# Reading an antibody interface on an AraC family regulator, substitution by substitution

The most distinctive residue at this site was a lysine on one of the target's helices, held by a cluster of acidic side chains from the antibody's light chain. The target was an AraC family transcriptional regulator from Fusicatenibacter, and the binder was an antibody Fv. All structures and outcomes here came from computational prediction, so real binding may differ.

Target sequence: MIQDLAPKTESDDTPRKIMAYINEHYGDSSLSVTSASEAFSMSSSYLSTYFKKHLDVTFSKYLEGLRIEKACELIRNSDLNIEAIAAEVGYTNSLSFRRAFKKVMGMPPSSYR

Starting design: VH: QVQLQQPGSELVRPGASVKLSCKASGYELTGFALHWVKQRPGQGLEWIGNILLVGGNTNYNEKFKRKATLTVDTSSNTAYMELSSLTSEDSAVYFCTVLPEDYWGQGTSVTVSS VL: DVVMTQTPLSLPVSLGDQASISCRSSQSLLDSDGENWLHWYLQKPGQSPKLLIYKASNRASGVPDRFSGSGSGTDFTLKISRVEAEDLGVYFCSQNMNGRPTFGGGTKLEIK

The two are predicted to dock like this:
Amino acid sequence: MIQDLAPKTESDDTPRKIMAYINEHYGDSSLSVTSASEAFSMSSSYLSTYFKKHLDVTFSKYLEGLRIEKACELIRNSDLNIEAIAAEVGYTNSLSFRRAFKKVMGMPPSSYR
Amino acid sequence: QVQLQQPGSELVRPGASVKLSCKASGYELTGFALHWVKQRPGQGLEWIGNILLVGGNTNYNEKFKRKATLTVDTSSNTAYMELSSLTSEDSAVYFCTVLPEDYWGQGTSVTVSS
Amino acid sequence: DVVMTQTPLSLPVSLGDQASISCRSSQSLLDSDGENWLHWYLQKPGQSPKLLIYKASNRASGVPDRFSGSGSGTDFTLKISRVEAEDLGVYFCSQNMNGRPTFGGGTKLEIK
């Protein structure tokens, strides 16, 4: 069946739906191209190519940027320590979070307060 | 190859506004914060603020909150800084950069002149 | 704001001399991972700054080994073991530790 092999939606809707899914699940440390592709019944390679083509950024870079944006909001708007913030935005350990924050922001997360 | 492209100069009148562009290209930059820095001759460098290219979130130096507005057009990977209510104190070179990385735009020289 | 104080403001040298530039911060730049968020740049007239040393002591790609950085916390030093003509210009330190990057006032390295 052609629809079983092709994207499920019109081209304009599918990128927004993938972005909405990422925006809803960024806090899940297991979120990946693979888990997202399963959620959209696509191959991982198709979703990766589709995402890059329509959004001009890789899935991983988009997710990293989103998690760090949400971390900045938590740093400003809450009393959570850095370890708790890392977990809240989807990192399994604080070292990985601090590395990502430093890469994206060019400064350590503790100084952002 | 990573590049930050800025126009070379802008000549503007006092009281007007100017919108400076910084076009980012290169795979590694699309997930980073882009910083803006002001340099006047003899006065050193001042950080204005940053913007995340993916989501558009901004952070400002309090000194510049009423002077500068940072935006991004994600479809063209271009960041913008609008400087408002221009005075001679705004005459400077303005850089976009990814700190501390070695990715700096060439700078835009803004001259505020009647 | 973290105040960054550089000395000297002007450093006249002969080619081949050793040069030393000091940068002092009003607050510690050492983070919980043991990294110092102090960086050194060289800026030549009409050019954008070029990164020399990041995180106090790490040479950026393509920077010759005659450049070295040292220090921790609040006191940092940039050394050039043998000054060459290409090294002339204004050196400045910067910090990214406290969420609002600030810069030293600069040190002009120039020929006597």

Numbering runs sequentially along each chain and follows no antibody scheme. That lysine, target Lys102, formed salt bridges with light Asp31, Asp33 and Glu35. Light Trp37 lay against it and the target's Gly106–Pro108 loop. Heavy Ala33 made a backbone hydrogen bond with target Val104, while CDR-H2 covered the helix bearing target Glu69.

Each round was built on and compared with the reference, the best design up to then.

## Round 1: heavy G31N and L99M

Heavy G31N with L99M ranked about level with the starting design, which stayed the reference. Heavy Gly31 had only grazed target Val104, whereas asparagine packed on target Lys61 and hydrogen-bonded to Glu64. Heavy Met99, like the leucine before it, hardly reached the target, and light Met97 lost its packing on target Pro108. Gain and loss may have cancelled.

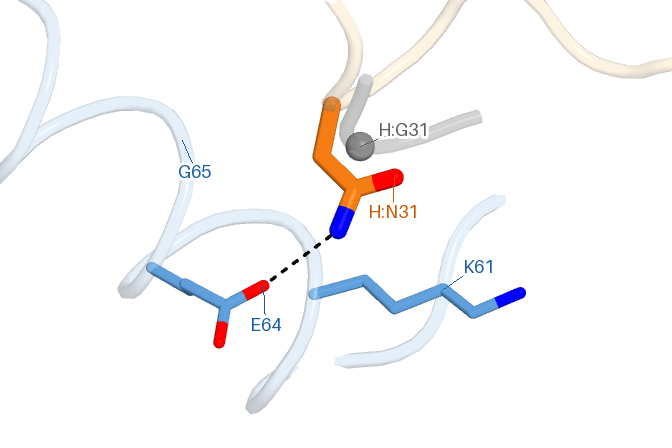
Heavy G31N beside target Lys61, Glu64 and Gly65, with the old side chain gray, the new one orange and the target blue. Only one of the repeated predictions is pictured each time, with dashes for its possible hydrogen bonds; the text follows the consensus of the predictions, so the two can differ.

## Round 2: heavy L99V and light D33N

Heavy L99V with light D33N ranked far worse and was dropped. No reliable complex was predicted, so only the old contacts offered clues. Light Asp33 had formed salt bridges with target Arg98 and Lys102, and asparagine keeps its shape but lacks the charge. That seemed the likelier cause, since heavy Leu99 only brushed target Gly106.

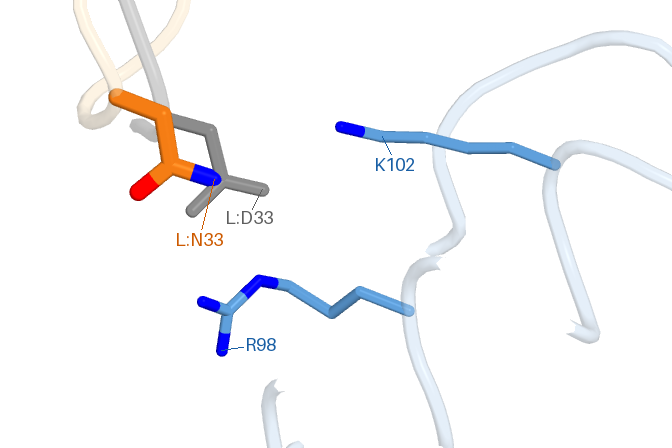
Light D33N, overlaid on the earlier pose, near target Arg98 and Lys102.

## Round 3: heavy L99I and light D31T, S32W, N96H

Heavy L99I plus light D31T, S32W and N96H underperformed badly in silico, leaving the pose uncertain and the reference unchanged. Light Asp31 had paired with target Lys102, which neutral threonine cannot do. Tryptophan added bulk where light Ser32 had skimmed target Arg98, and histidine replaced light Asn96, a hydrogen-bond partner of the target Gly106 backbone. Any of these could have contributed.

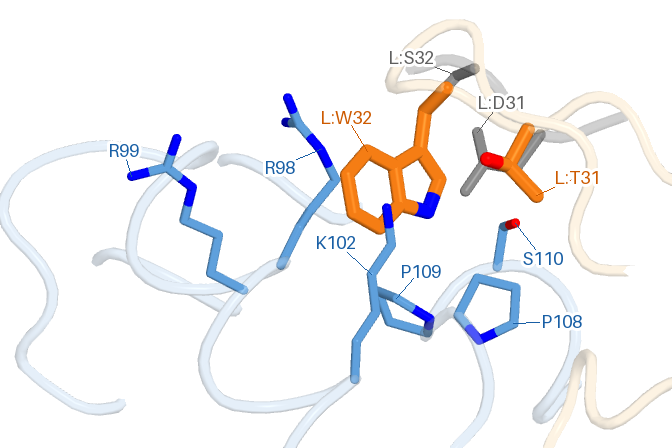
Light S32W and D31T, overlaid on the earlier pose, near target Arg98, Lys102 and Pro108.

## Round 4: heavy G31V and light W37V

With heavy G31V and light W37V, the modelled interaction got much weaker, and the pair was discarded. The binder could not be placed with confidence. Light Trp37, a framework residue, had spread its ring across target Lys102, Gly106, Met107 and Pro108, an area valine is too small to cover. A branched side chain at heavy Gly31 may also have strained CDR-H1.

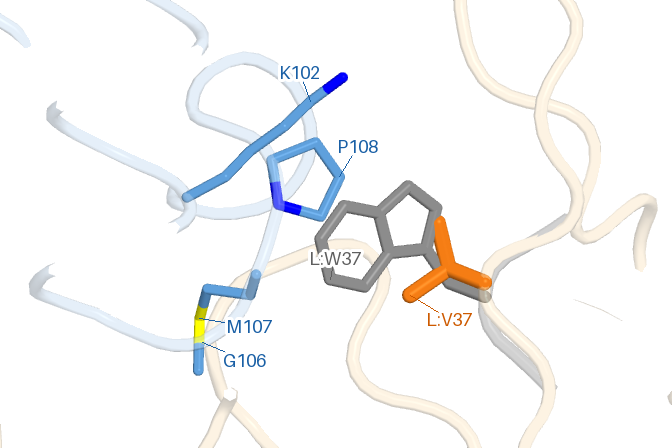
Light W37V, overlaid on the earlier pose, against target Lys102 and Gly106–Pro108.

## Round 5: heavy L99I and light M97F

Heavy L99I with light M97F ranked better and became the reference. Light Met97 had packed on target Pro108. Phenylalanine kept that contact, added packing on target Ser111 and hydrogen-bonded to it through the backbone. Aromatic rings sit well against proline, which probably helped, while heavy Ile99 stayed marginal. Elsewhere, heavy Asn57 gained a hydrogen bond to target Glu69, and light Pro101 left target Met107.

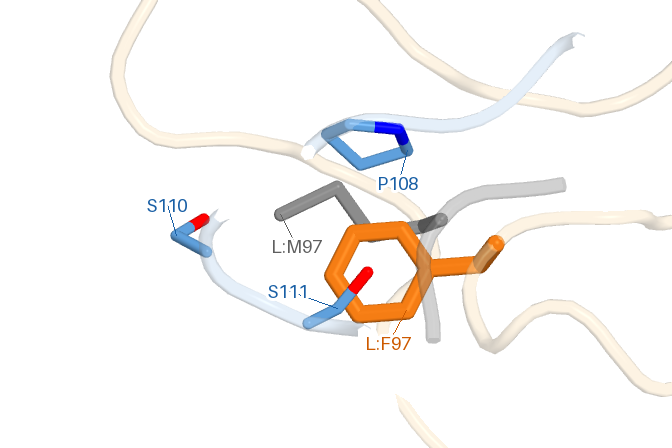
Light M97F beside target Pro108, Ser110 and Ser111.

## Round 6: heavy T30I and F32Y

Heavy T30I and F32Y, both in CDR-H1, outperformed the reference in silico and were carried forward. The contacts did not explain why: heavy residue 30 still packed on target Val57, and heavy residue 32 on target Lys103. Isoleucine is plausibly a better hydrophobic partner for valine than threonine is.

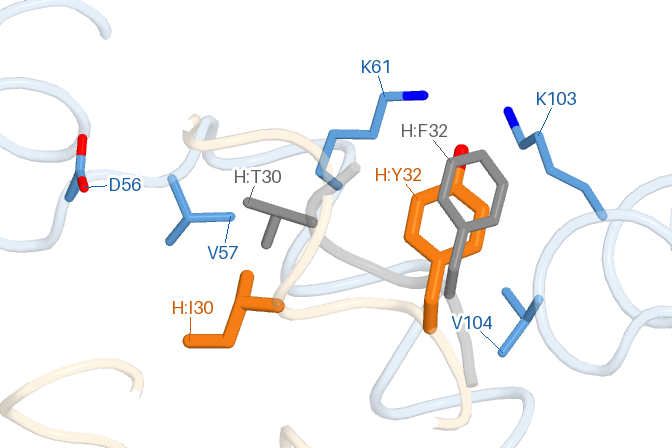
Heavy T30I and F32Y near target Val57, Lys61 and Lys103.

## Round 7: heavy E28D and light N96S

Heavy E28D with light N96S left the ranking essentially unchanged and was not kept. Heavy Asp28 packed on target Lys61, which glutamate had only grazed. Light Ser96 hydrogen-bonded to the backbone of target Gly106, where the reference's asparagine had used Met105, so either small polar residue could apparently serve. Heavy Asn57 traded a hydrogen bond to target Glu69 for one to Arg76.

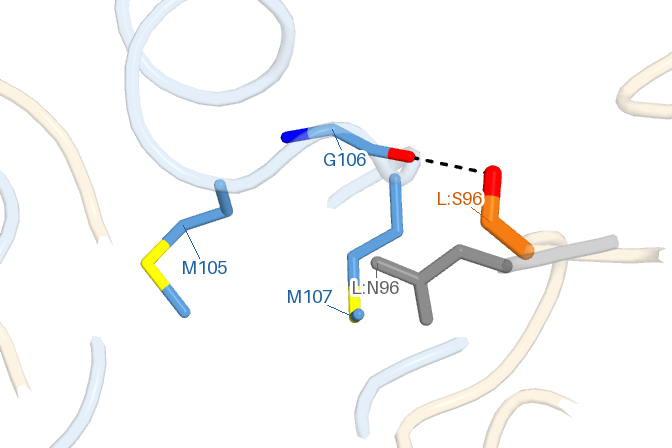
Light N96S beside target Met105, Gly106 and Met107.

## Round 8: heavy N59L and light E35D, F97Y, N98S

The combination of heavy N59L and light E35D, F97Y and N98S ranked worse and was set aside. Heavy Asn59 had hydrogen-bonded to target Arg76 and Tyr112, which leucine's side chain cannot do. Light Tyr97 stayed on target Pro108 but lost the packing on Ser111. Light Asp35 preserved the salt bridge to target Lys102, and light residue 98 remained peripheral, so the first two losses were the likelier causes.

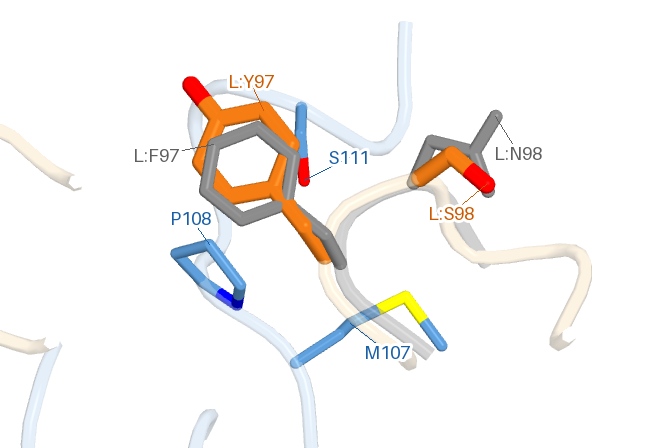
Light F97Y and N98S near target Met107, Pro108 and Ser111.

## Round 9: heavy A33M and light D31Q, W37D, N96M

Heavy A33M with light D31Q, W37D and N96M weakened the modelled interaction sharply, and none was retained. No dependable pose emerged. Methionine may have crowded the spot where heavy Ala33 met target Val104 and Met105. The light chain also gave up Asp31's charge, Trp37's ring and Asn96's polar side chain, so no single cause could be assigned.

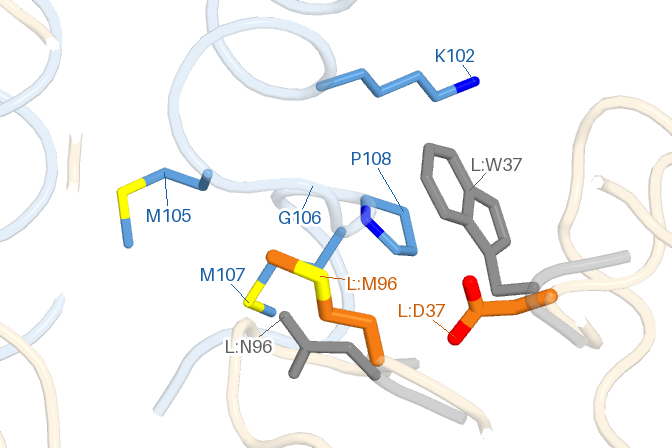
Light W37D and N96M, overlaid on the earlier pose, near target Lys102 and Met105–Pro108.

## Round 10: heavy L52V and light W37Y

Heavy L52V and light W37Y together ranked far below the reference and were rejected. The placement was unreliable. Heavy Leu52 had packed on target Glu69, Cys72 and Met105, and valine has less reach. Tyrosine kept light residue 37 aromatic but offered the target loop a smaller ring. Both chains may have lost packing at once.

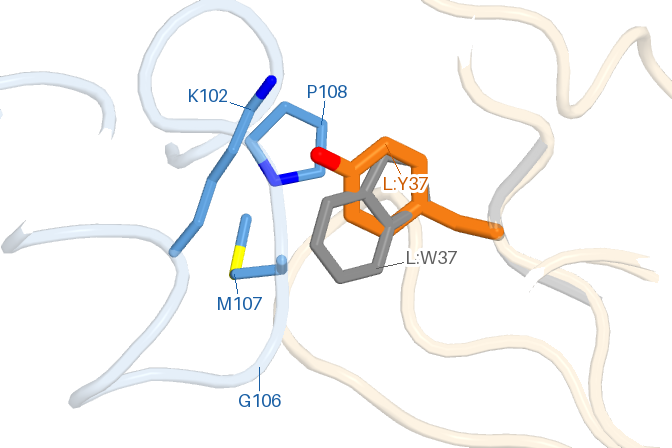
Light W37Y, overlaid on the earlier pose, against target Lys102 and Gly106–Pro108.

## Round 11: heavy L52I and light N98V

Heavy L52I with light N98V underperformed in silico, so the reference stood. Heavy Ile52 kept leucine's partners, and light Val98 stayed at the fringe. The cost appeared to lie elsewhere: light Asp31, Trp37 and Phe97 lost packing on target Pro108, Gly106 and Ser111 respectively, and heavy Glu28 came near the like-charged target Asp56. A new hydrogen bond from heavy His35 to the target Met105 backbone apparently did not compensate.

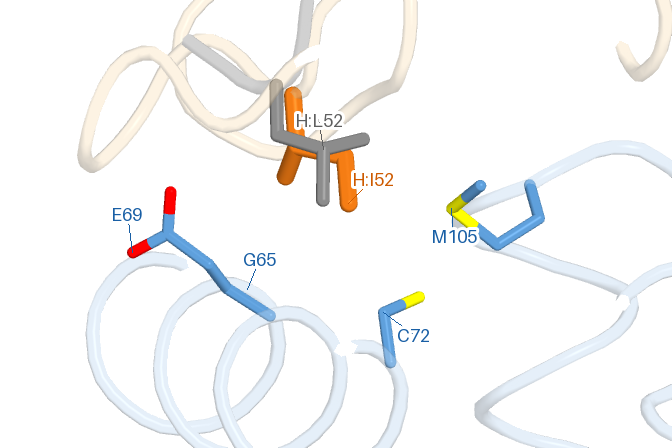
Heavy L52I among target Gly65, Glu69, Cys72 and Met105.

## Round 12: heavy I30T and light F97M

Heavy I30T and light F97M, both returns to starting residues, ranked far worse and were not adopted. Heavy Thr30 still touched target Val57. Light Met97 kept target Pro108 and the backbone hydrogen bond to Ser111, but no longer packed on Ser111. So small a change in contacts hardly explained the drop, though it suggested that isoleucine, phenylalanine or both mattered.

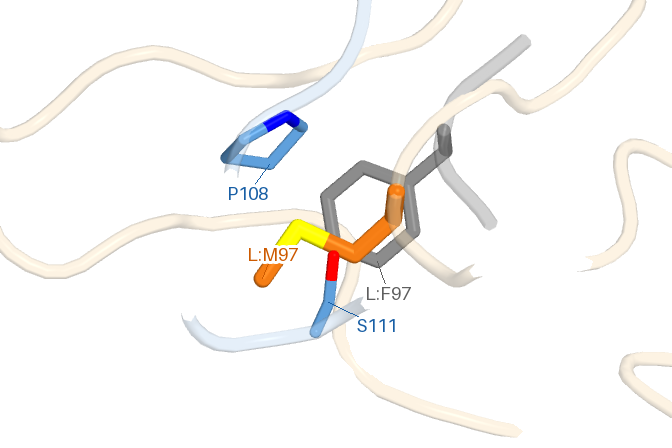
Light F97M beside target Pro108 and Ser111.

## Round 13: heavy N59R and light D31G

After heavy N59R and light D31G, the modelled interaction was far weaker, and the reference held. The prediction settled on no trustworthy complex. Arginine in place of heavy Asn59 would put a long, positive side chain beside target Arg76, inviting repulsion. Glycine removed light Asp31's means of pairing with target Lys102.

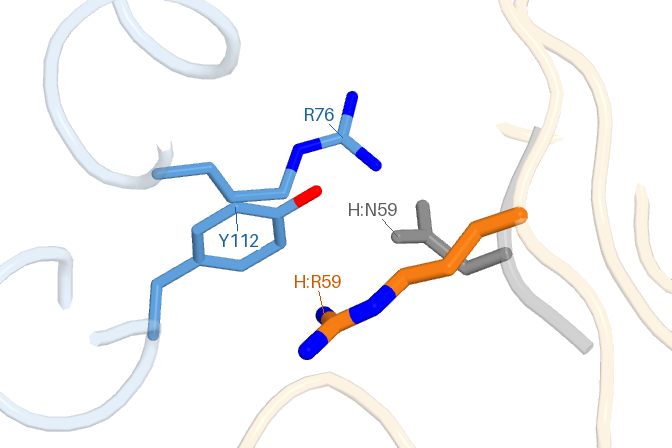
Heavy N59R, overlaid on the earlier pose, near target Arg76 and Tyr112.

## Round 14: light W37Y and F97V

Light W37Y with F97V underperformed by a wide margin in silico and was abandoned. The pose was again uncertain. Light Trp37 and Phe97 had both rested on target Pro108, so shrinking them together probably left that loop poorly covered.

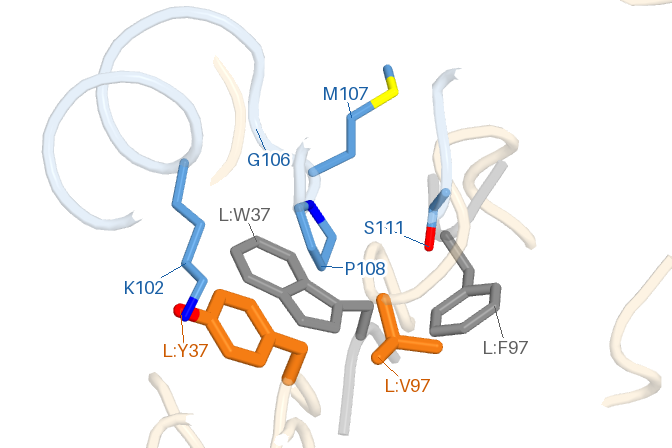
Light W37Y and F97V, overlaid on the earlier pose, around target Lys102, Pro108 and Ser111.

## Round 15: heavy E28D, L52F, N57Y and light G99S

Heavy E28D, L52F and N57Y with light G99S ranked better and became the reference. Heavy Phe52 kept leucine's contacts and added target Ile68 and Val104, apparently filling the hydrophobic patch more fully. Heavy Tyr57 exchanged asparagine's side-chain hydrogen bonds to target Glu69 and Glu73 for wider packing that took in Cys72 and Glu73.

Heavy Asp28 packed on target Val57 and Lys61 and hydrogen-bonded to the Thr58 backbone, although E28D had brought no net gain with a different partner in round 7. Light Ser99 reached target Tyr112, where glycine had only brushed Met107. The credit could not be divided among these substitutions.

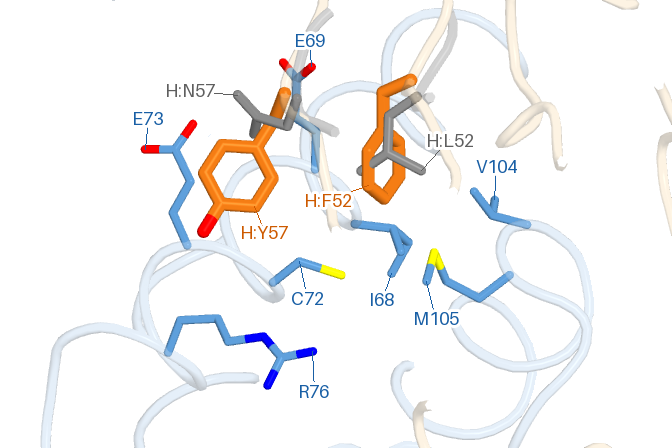
Heavy L52F and N57Y against target Ile68, Glu69, Cys72, Glu73, Val104 and Met105.

## The final design

The round 15 design was the best overall, ranking far better than the start with a confidently predicted interface. It carried heavy E28D, T30I, F32Y, L52F, N57Y and L99I, plus light M97F and G99S.

Final design: VH: QVQLQQPGSELVRPGASVKLSCKASGYDLIGYALHWVKQRPGQGLEWIGNIFLVGGYTNYNEKFKRKATLTVDTSSNTAYMELSSLTSEDSAVYFCTVIPEDYWGQGTSVTVSS VL: DVVMTQTPLSLPVSLGDQASISCRSSQSLLDSDGENWLHWYLQKPGQSPKLLIYKASNRASGVPDRFSGSGSGTDFTLKISRVEAEDLGVYFCSQNFNSRPTFGGGTKLEIK

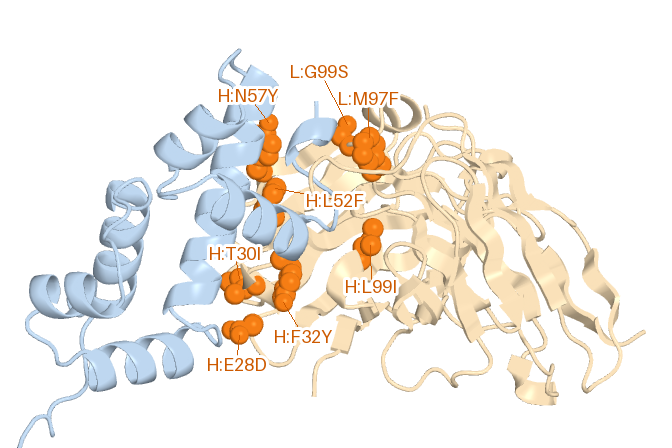
The final complex, with the target pale blue, the binder pale orange and the side chains that differ from the start as orange spheres.

## What this target wants from a binder

Substitutions always came in groups, so these position-level preferences are inferences. The predictions favored acidic residues at light 31, 33 and 35, facing target Lys102 and neighboring Arg98. They also favored large rings over the target's Gly106–Pro108 loop, namely light Trp37 and Phe97, with a small polar residue at light 96 to meet its backbone.

On the heavy chain, the favored design set Phe52 into the patch formed by target Ile68, Cys72, Val104 and Met105, with Tyr57 along the Glu69 helix and Ile30 against target Val57. It kept a small Ala33 for the backbone pairing with target Val104, and a neutral, polar Asn59 for target Arg76 and Tyr112.

The predictions argued against neutralizing the light-chain aspartates, shrinking light Trp37 or Phe97, and putting a hydrophobic or positive side chain at heavy 59.